# Fitting a nanobody to a phage tail terminator

A glutamate juts from the end of a helix on the tail terminator of a tailed phage (Caudoviricetes), offering both a negative charge and a backbone hydrogen-bonding site. Beside it run a short loop and a second helix rich in histidine and arginine. This patch is our nanobody's target.

Target sequence: MSDPYAELVSYLHEAGQVVYTELPHDAPLHRLPCIDLQPAGPDVRLGGLNALGGDLVSIDVDLYVPVAYWQAGKAAEHARALRHHLSRFRIQSMCVVDVTRPKKLPDRNEHIRRLGMTATLAVMA

Starting nanobody: DVQLQASGGGSVQAGGSLRLSCVASQNISSNDATGWYRQVPGSQRERVALIMGDWINYAGSVEGRFTISRDNAKNSIYLQMNNLKPEDSAVYYCRAFLYNDYWGQGTQVTVSS

This is the structural model for those sequences.
Amino acid sequence: MSDPYAELVSYLHEAGQVVYTELPHDAPLHRLPCIDLQPAGPDVRLGGLNALGGDLVSIDVDLYVPVAYWQAGKAAEHARALRHHLSRFRIQSMCVVDVTRPKKLPDRNEHIRRLGMTATLAVMA
Amino acid sequence: DVQLQASGGGSVQAGGSLRLSCVASQNISSNDATGWYRQVPGSQRERVALIMGDWINYAGSVEGRFTISRDNAKNSIYLQMNNLKPEDSAVYYCRAFLYNDYWGQGTQVTVSS
């Protein structure tokens, strides 16, 4: 059974993104822009017995950027491109079926800004 | 079907410069992830530079020496390679992440000491 987090990390890494699933305390400032992947609620059963079953897995995709990057308008462009890239993810066992419009998330500190989106994957059993 | 045509390779002395070009047969959006990879015989292709929107990523070995850019009006991506070293010798491939994963045919770069 393929792990949707591992597969998504690999896909984003191939596109040059810096990706975390457990964001380090002090790493964000010197590794920005970066992406943090987190679970977005419980998995939902997909399909019936005749459809071989599967799950809808939702993953929060949070883009962390420096304030200067944000103020230059680069974060919005990056998030739109990231959404576009995510929407094309597909492999034999899973694919992205939806990616929400990026939205500003609450500030963590004065140096960092965040844009969040949620990718929903159809994952086969 | 999308075709990517890479050009601009050649032979150069160490310290020299080359500019690679890759032209797509169909429009490439600024949101599409695109870039350059390289391969020496017997090794896997390695990422050199990628651009996606305003985000740019370089391999550590080329950072500060290579510059990727894009001209959407010409459906082209470029790699400016400065201060070339013998270890930069490879076949360079352009790549575009579209509905399918497309690669150019490659262009040879040879850097002599």

All structures and outcomes here are model predictions, and experiments might disagree. Numbering is sequential along each chain, with no antibody scheme. Changes are always in the nanobody, and each mutant is compared with the template, the best design so far.

## p.Asn31Trp, p.Gly53Thr, p.Asp54Tyr and p.Arg95Asn

Asn31 rests on target Ala81 and His84, Gly53 grazes Ala81, and Asp54 lies against Glu77. Arg95 forms a salt bridge with target Glu14.

The mutant ranks lower, with no reliable pose. Losing the positive charge or crowding the helix could be responsible.

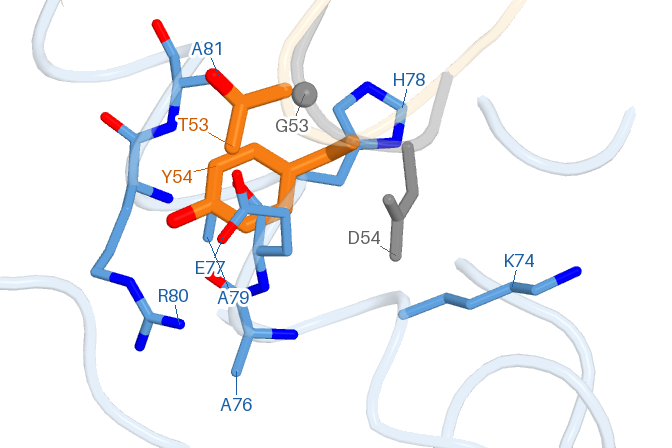
p.Asp54Tyr and p.Gly53Thr overlaid on the template's pose near Glu77 and Ala81, with old side chains gray, new ones orange and target residues blue. Dashes in these pictures mark polar contacts in a single prediction; some don't hold up in repeat predictions, and the text doesn't count them.

## p.Ser30Asn, p.Leu50Lys, p.Met52Ser and p.Trp55Met

Ser30 has no lasting contact, while Leu50 covers target Ala15. Met52 nestles among the target's Gln17, Ala81, Leu82 and His85, and Trp55 meets Gln17, Pro33 and His78.

Together the changes are predicted to be harmful, and the docking becomes uncertain. They plausibly strip away too much nonpolar surface.

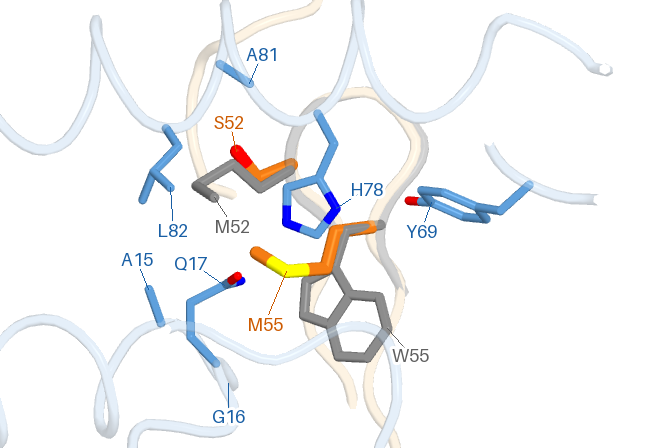
p.Trp55Met and p.Met52Ser overlaid on the template's pose around Gln17, His78 and Leu82.

## p.Asp32Glu

Asp32, in CDR1, hydrogen-bonds to target His84 and pairs with the charge of Arg88.

Glutamate ranks lower and gives no trustworthy pose. The charge is unchanged, so the extra methylene probably misplaces the carboxylate.

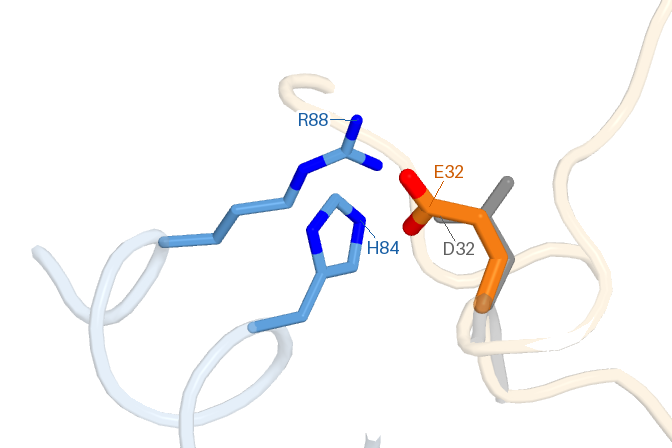
p.Asp32Glu overlaid on the template's pose beside His84 and Arg88.

## p.Asn57His

Asn57, in CDR2, sits against target Gly16 and hydrogen-bonds to its backbone.

This change is predicted to be harmful, leaving the placement unresolved. A ring may fit this exposed backbone less well than a small amide.

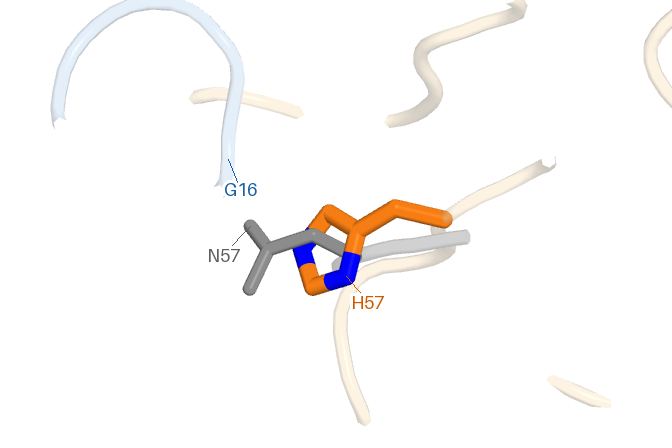
p.Asn57His next to Gly16.

## p.Ser30Ile, p.Asp32Ser, p.Leu50Ile and p.Met52His

Ser30 makes no steady contact. Asp32 holds target His84 and Arg88, Leu50 touches Ala15, and Met52 lies between loop and helix.

The combination ranks lower, without a dependable pose. The missing carboxylate and the replaced methionine are both suspects.

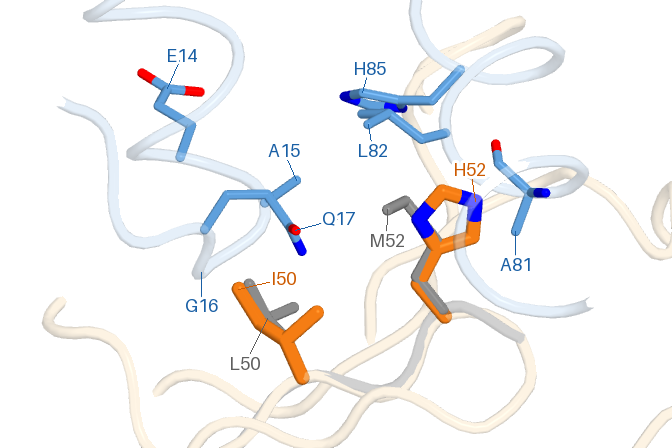
p.Met52His and p.Leu50Ile overlaid on the template's pose near Ala15, Leu82 and His85.

## p.Gly53Val

Gly53, in CDR2, only brushes target Ala81.

The mutant ranks far higher and becomes the template. Val53 merely skims target Glu77 and Ala81, but Leu50 now reaches Gly16 and Phe97 reaches Ala15. Valine may stiffen the loop and settle the interface; its own contacts hardly explain the gain.

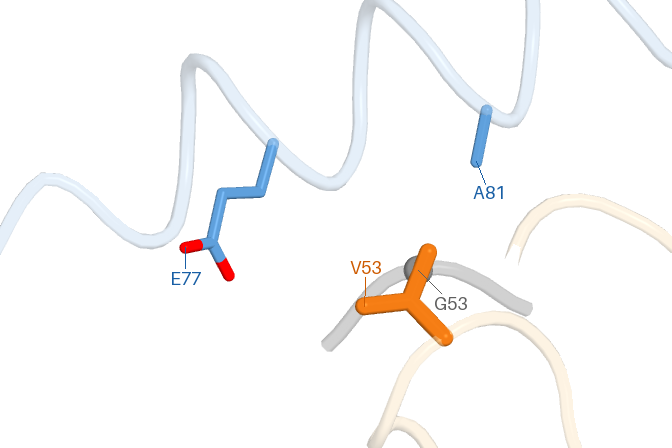
p.Gly53Val beside Glu77 and Ala81.

## p.Asn31Leu, p.Ala33Pro, p.Trp55Phe and p.Asn100Asp

Asn31 meets target Ala81 and His84, and Ala33 grazes Ala15 and His85. Trp55 leans on His78, while Asn100 hydrogen-bonds to Arg90.

This set is predicted to be very harmful, and no convincing complex emerges. Proline might distort CDR1, or the smaller ring might cover too little.

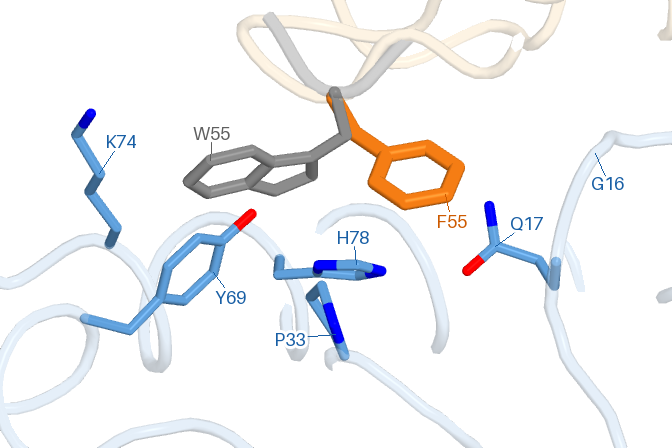
p.Trp55Phe overlaid on the template's pose near Gln17, Pro33 and His78.

## p.Asp32Leu, p.Tyr58Leu, p.Arg95His and p.Tyr99Phe

Asp32 and Arg95 form salt bridges to target Arg88 and Glu14, respectively. Tyr58 has no stable contact, and Tyr99 bonds to target Arg90 through backbone.

The mutant ranks far lower and cannot be placed reliably. Leucine is uncharged and histidine mostly so, which likely forfeits both bridges.

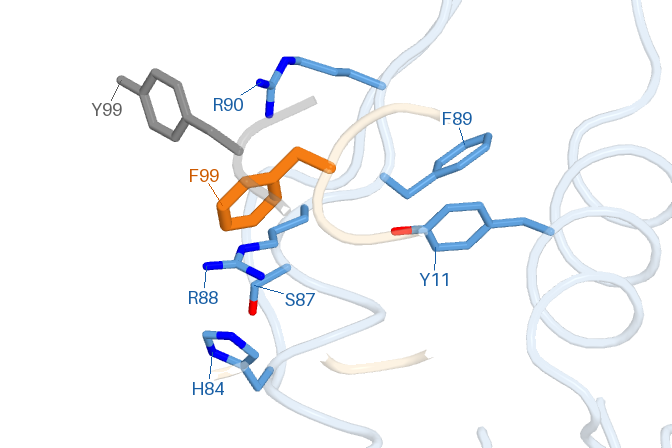
p.Tyr99Phe overlaid on the template's pose near Arg88 and Arg90.

## p.Trp55Val and p.Phe97Ile

Trp55 touches target His78. Phe97, in CDR3, spans the target's Tyr11, Glu14, Ala15 and His85, with a backbone hydrogen bond to Arg88.

The pair ranks far lower, with an uncertain pose. Short branched side chains probably cannot replace broad rings, though either change could dominate.

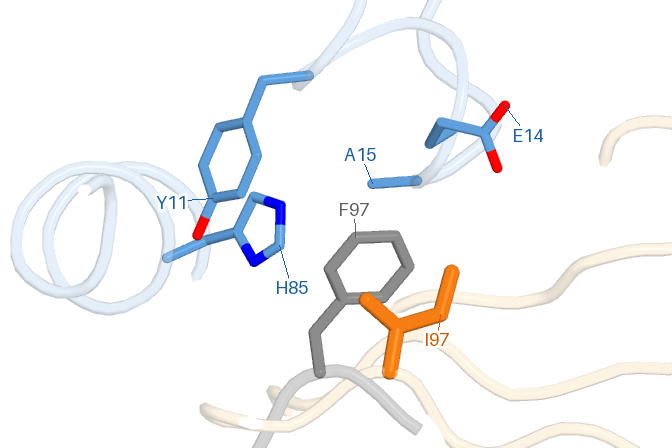
p.Phe97Ile among Tyr11, Glu14, Ala15 and His85.

## p.Trp55Leu and p.Leu98Ala

Trp55 rests on target His78, whereas Leu98 scarcely reaches Arg88.

These changes are predicted to be very harmful, and the model finds no firm pose. Tryptophan, having more contact to lose, is the likelier cause.

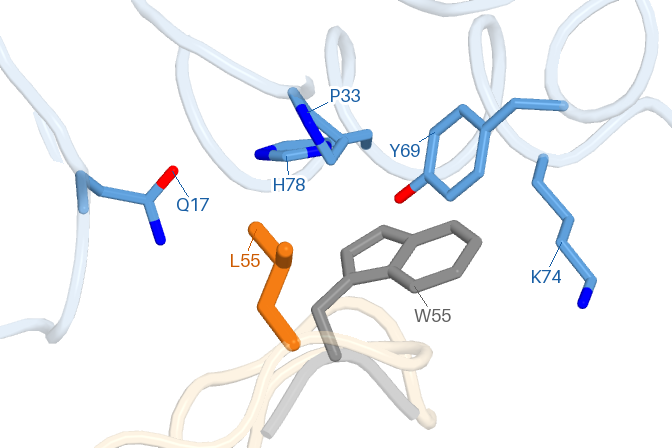
p.Trp55Leu near Gln17, Pro33 and His78.

## p.Asp54Phe

Asp54 sits close to target Glu77, two negative charges side by side.

Phenylalanine ranks far lower and yields no credible pose. The contacts do not explain this; aspartate may support the CDR2 turn, or the ring may be too bulky.

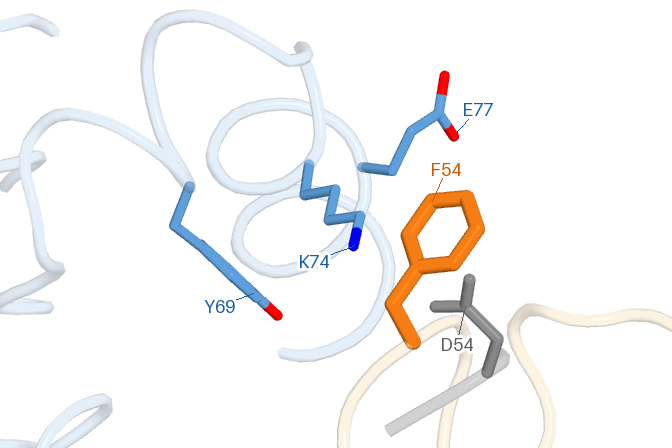
p.Asp54Phe near Tyr69, Lys74 and Glu77.

## p.Leu50Ile, p.Val53Gly, p.Arg95Lys and p.Asn100Gln

Leu50 covers target Ala15 and Gly16, and Val53 skims Glu77 and Ala81. Arg95 pairs with Glu14, and Asn100 bonds to Arg90.

The mutant ranks higher and takes over as template. Ile50 keeps Ala15, Lys95 keeps the salt bridge, Gly53 grazes Ala81, and Gln100 has no steady partner. Ala33 gains target His85, and Trp55 gains Gly16 and Gln17. Meanwhile Asn57 loses its hydrogen bond, and Phe97 loses Tyr11 and its bond to Arg88. No single change can claim the credit, but valine at 53 appears dispensable in this company.

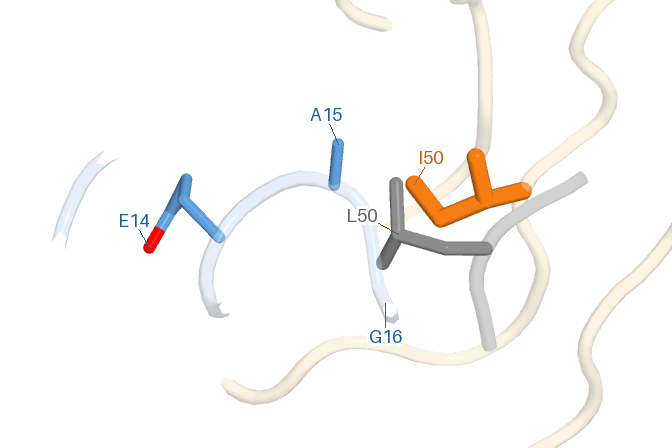
p.Leu50Ile beside Glu14, Ala15 and Gly16.

## p.Asn31Glu and p.Ile50Ala

Asn31 lies on target Ala81 and His84, and Ile50 on Ala15.

The pair is predicted to be helpful and is carried forward. Glu31 lies against target Arg80 and His84, and Ala50 still touches Ala15. Met52 regains Gln17. Trp55 trades its packing on Gly16 and Gln17 for a hydrogen bond to the Gly16 backbone and contact with Pro33, while Ala33 leaves His85. An acid may suit the basic helix, or alanine may give CDR2 room to settle.

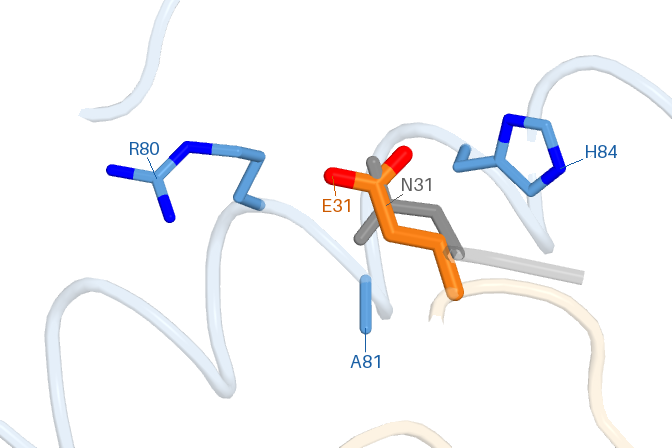
p.Asn31Glu near Arg80, Ala81 and His84.

## p.Ser29Asp, p.Asp32Leu, p.Ala50Leu and p.Leu98Gly

Ser29 has no regular partner, and Asp32 holds target His84 and Arg88. Ala50 meets Ala15, and Leu98 brushes Arg88.

The mutant ranks far lower, with no settled pose. An acid at 29 is probably too distant to stand in for Asp32, and glycine may loosen CDR3.

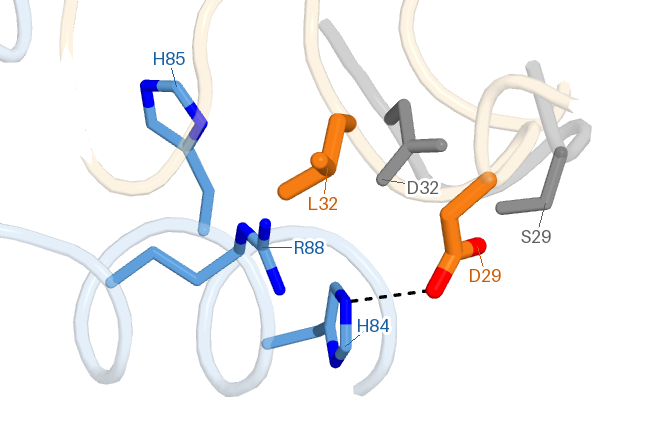
p.Asp32Leu and p.Ser29Asp with His84, His85 and Arg88.

## p.Leu98Ala

Leu98 makes only glancing contact with target Arg88.

The change is predicted to be harmless, ranking about level, and the template stays. Ala98 touches Arg88 just as lightly. This points to p.Trp55Leu as the trouble in the earlier pair, although that template differed.

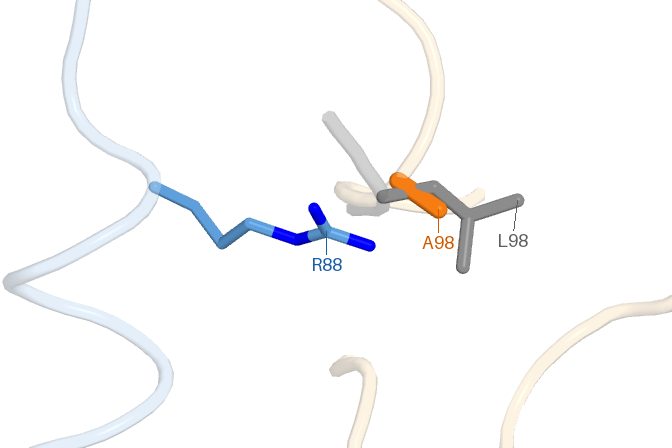
p.Leu98Ala beside Arg88.

## p.Asp32Phe, p.Phe97Met, p.Leu98Ile and p.Tyr99Leu

Asp32 binds target His84 and Arg88, and Phe97 stretches from Tyr11 to His85. Leu98 and Tyr99 graze Arg88.

The set is predicted to be very harmful, and its docking is unreliable. Losing the acid and the Phe97 ring together likely undermines this side of the interface.

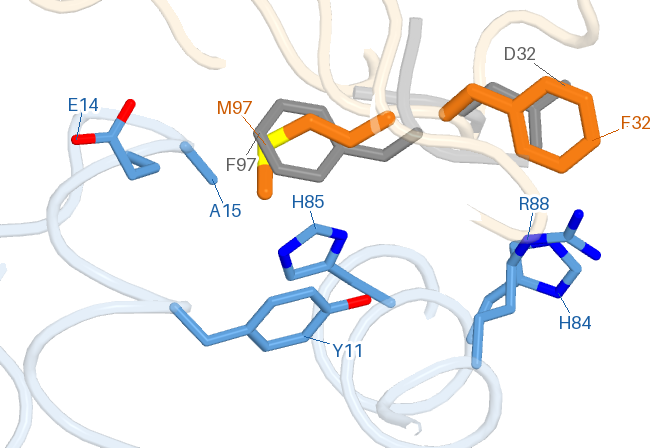
p.Phe97Met and p.Asp32Phe near Tyr11, His84, His85 and Arg88.

## p.Ala50Leu, p.Trp55Phe, p.Lys95Arg and p.Phe97Met

Ala50 touches target Ala15, and Trp55 bonds to Gly16 while covering Pro33 and His78. Lys95 pairs with Glu14, and Phe97 spans both helices.

This mutant ranks far lower. Leu50 and Arg95 keep their partners, and Asp54 gains target Lys74. Phe55 lies on Gly16, Gln17, Pro33 and His78 but cannot donate tryptophan's hydrogen bond. Met97 gives up Tyr11 and the bond to Arg88. Framework Tyr37 and Arg47 also lose their bond to Glu14 and packing on Gly16, respectively, and Met52 leaves Gln17. Since leucine and arginine served in earlier templates, the aromatic replacements seem likelier causes.

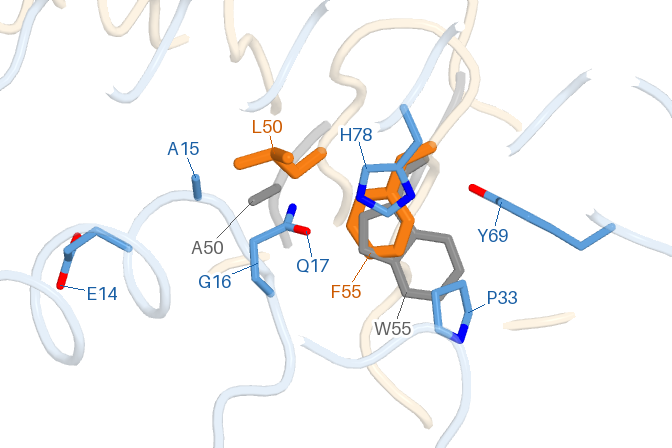
p.Trp55Phe and p.Ala50Leu around Ala15, Gly16, Pro33 and His78.

## What this target wants

The best design carries p.Asn31Glu, p.Leu50Ala, p.Arg95Lys and p.Asn100Gln. It ranks far higher than the start, with a confidently predicted interface.

Final nanobody: DVQLQASGGGSVQAGGSLRLSCVASQNISSEDATGWYRQVPGSQRERVAAIMGDWINYAGSVEGRFTISRDNAKNSIYLQMNNLKPEDSAVYYCKAFLYQDYWGQGTQVTVSS

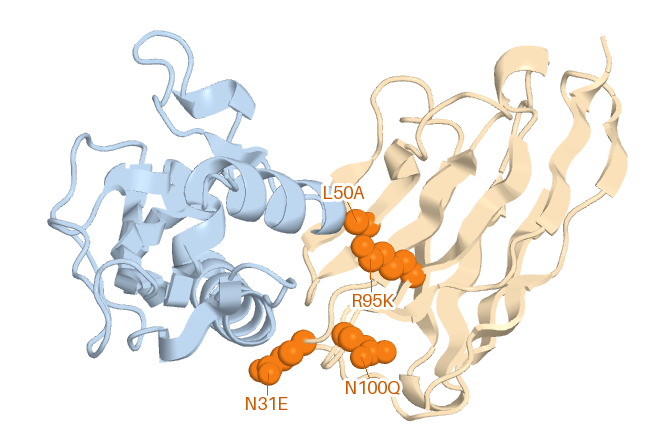
The whole final complex, with the target pale blue, the nanobody pale orange and side chains that differ from the start as orange spheres.

The predictions favor charge pairing on both helices: Asp32 for target His84 and Arg88, and lysine or arginine at 95 for Glu14. Between and around these, they favor Met52 against target Leu82 and His85, Trp55 over Pro33 and His78, and Phe97 across Tyr11, Ala15 and His85, though these were only replaced alongside other changes. The target's backbone from His13 to Gly16 takes hydrogen bonds from the nanobody's Tyr37, Arg47, Trp55 and Asn57.

The best design also puts an acid at 31 near target Arg80 and a small nonpolar side chain at 50 against Ala15, while position 98 tolerates trimming. The predictions argue against lengthening or neutralizing Asp32, putting histidine at 57, or shrinking the aromatic residues. They also disfavor phenylalanine at 54, even though the aspartate there faces a like charge.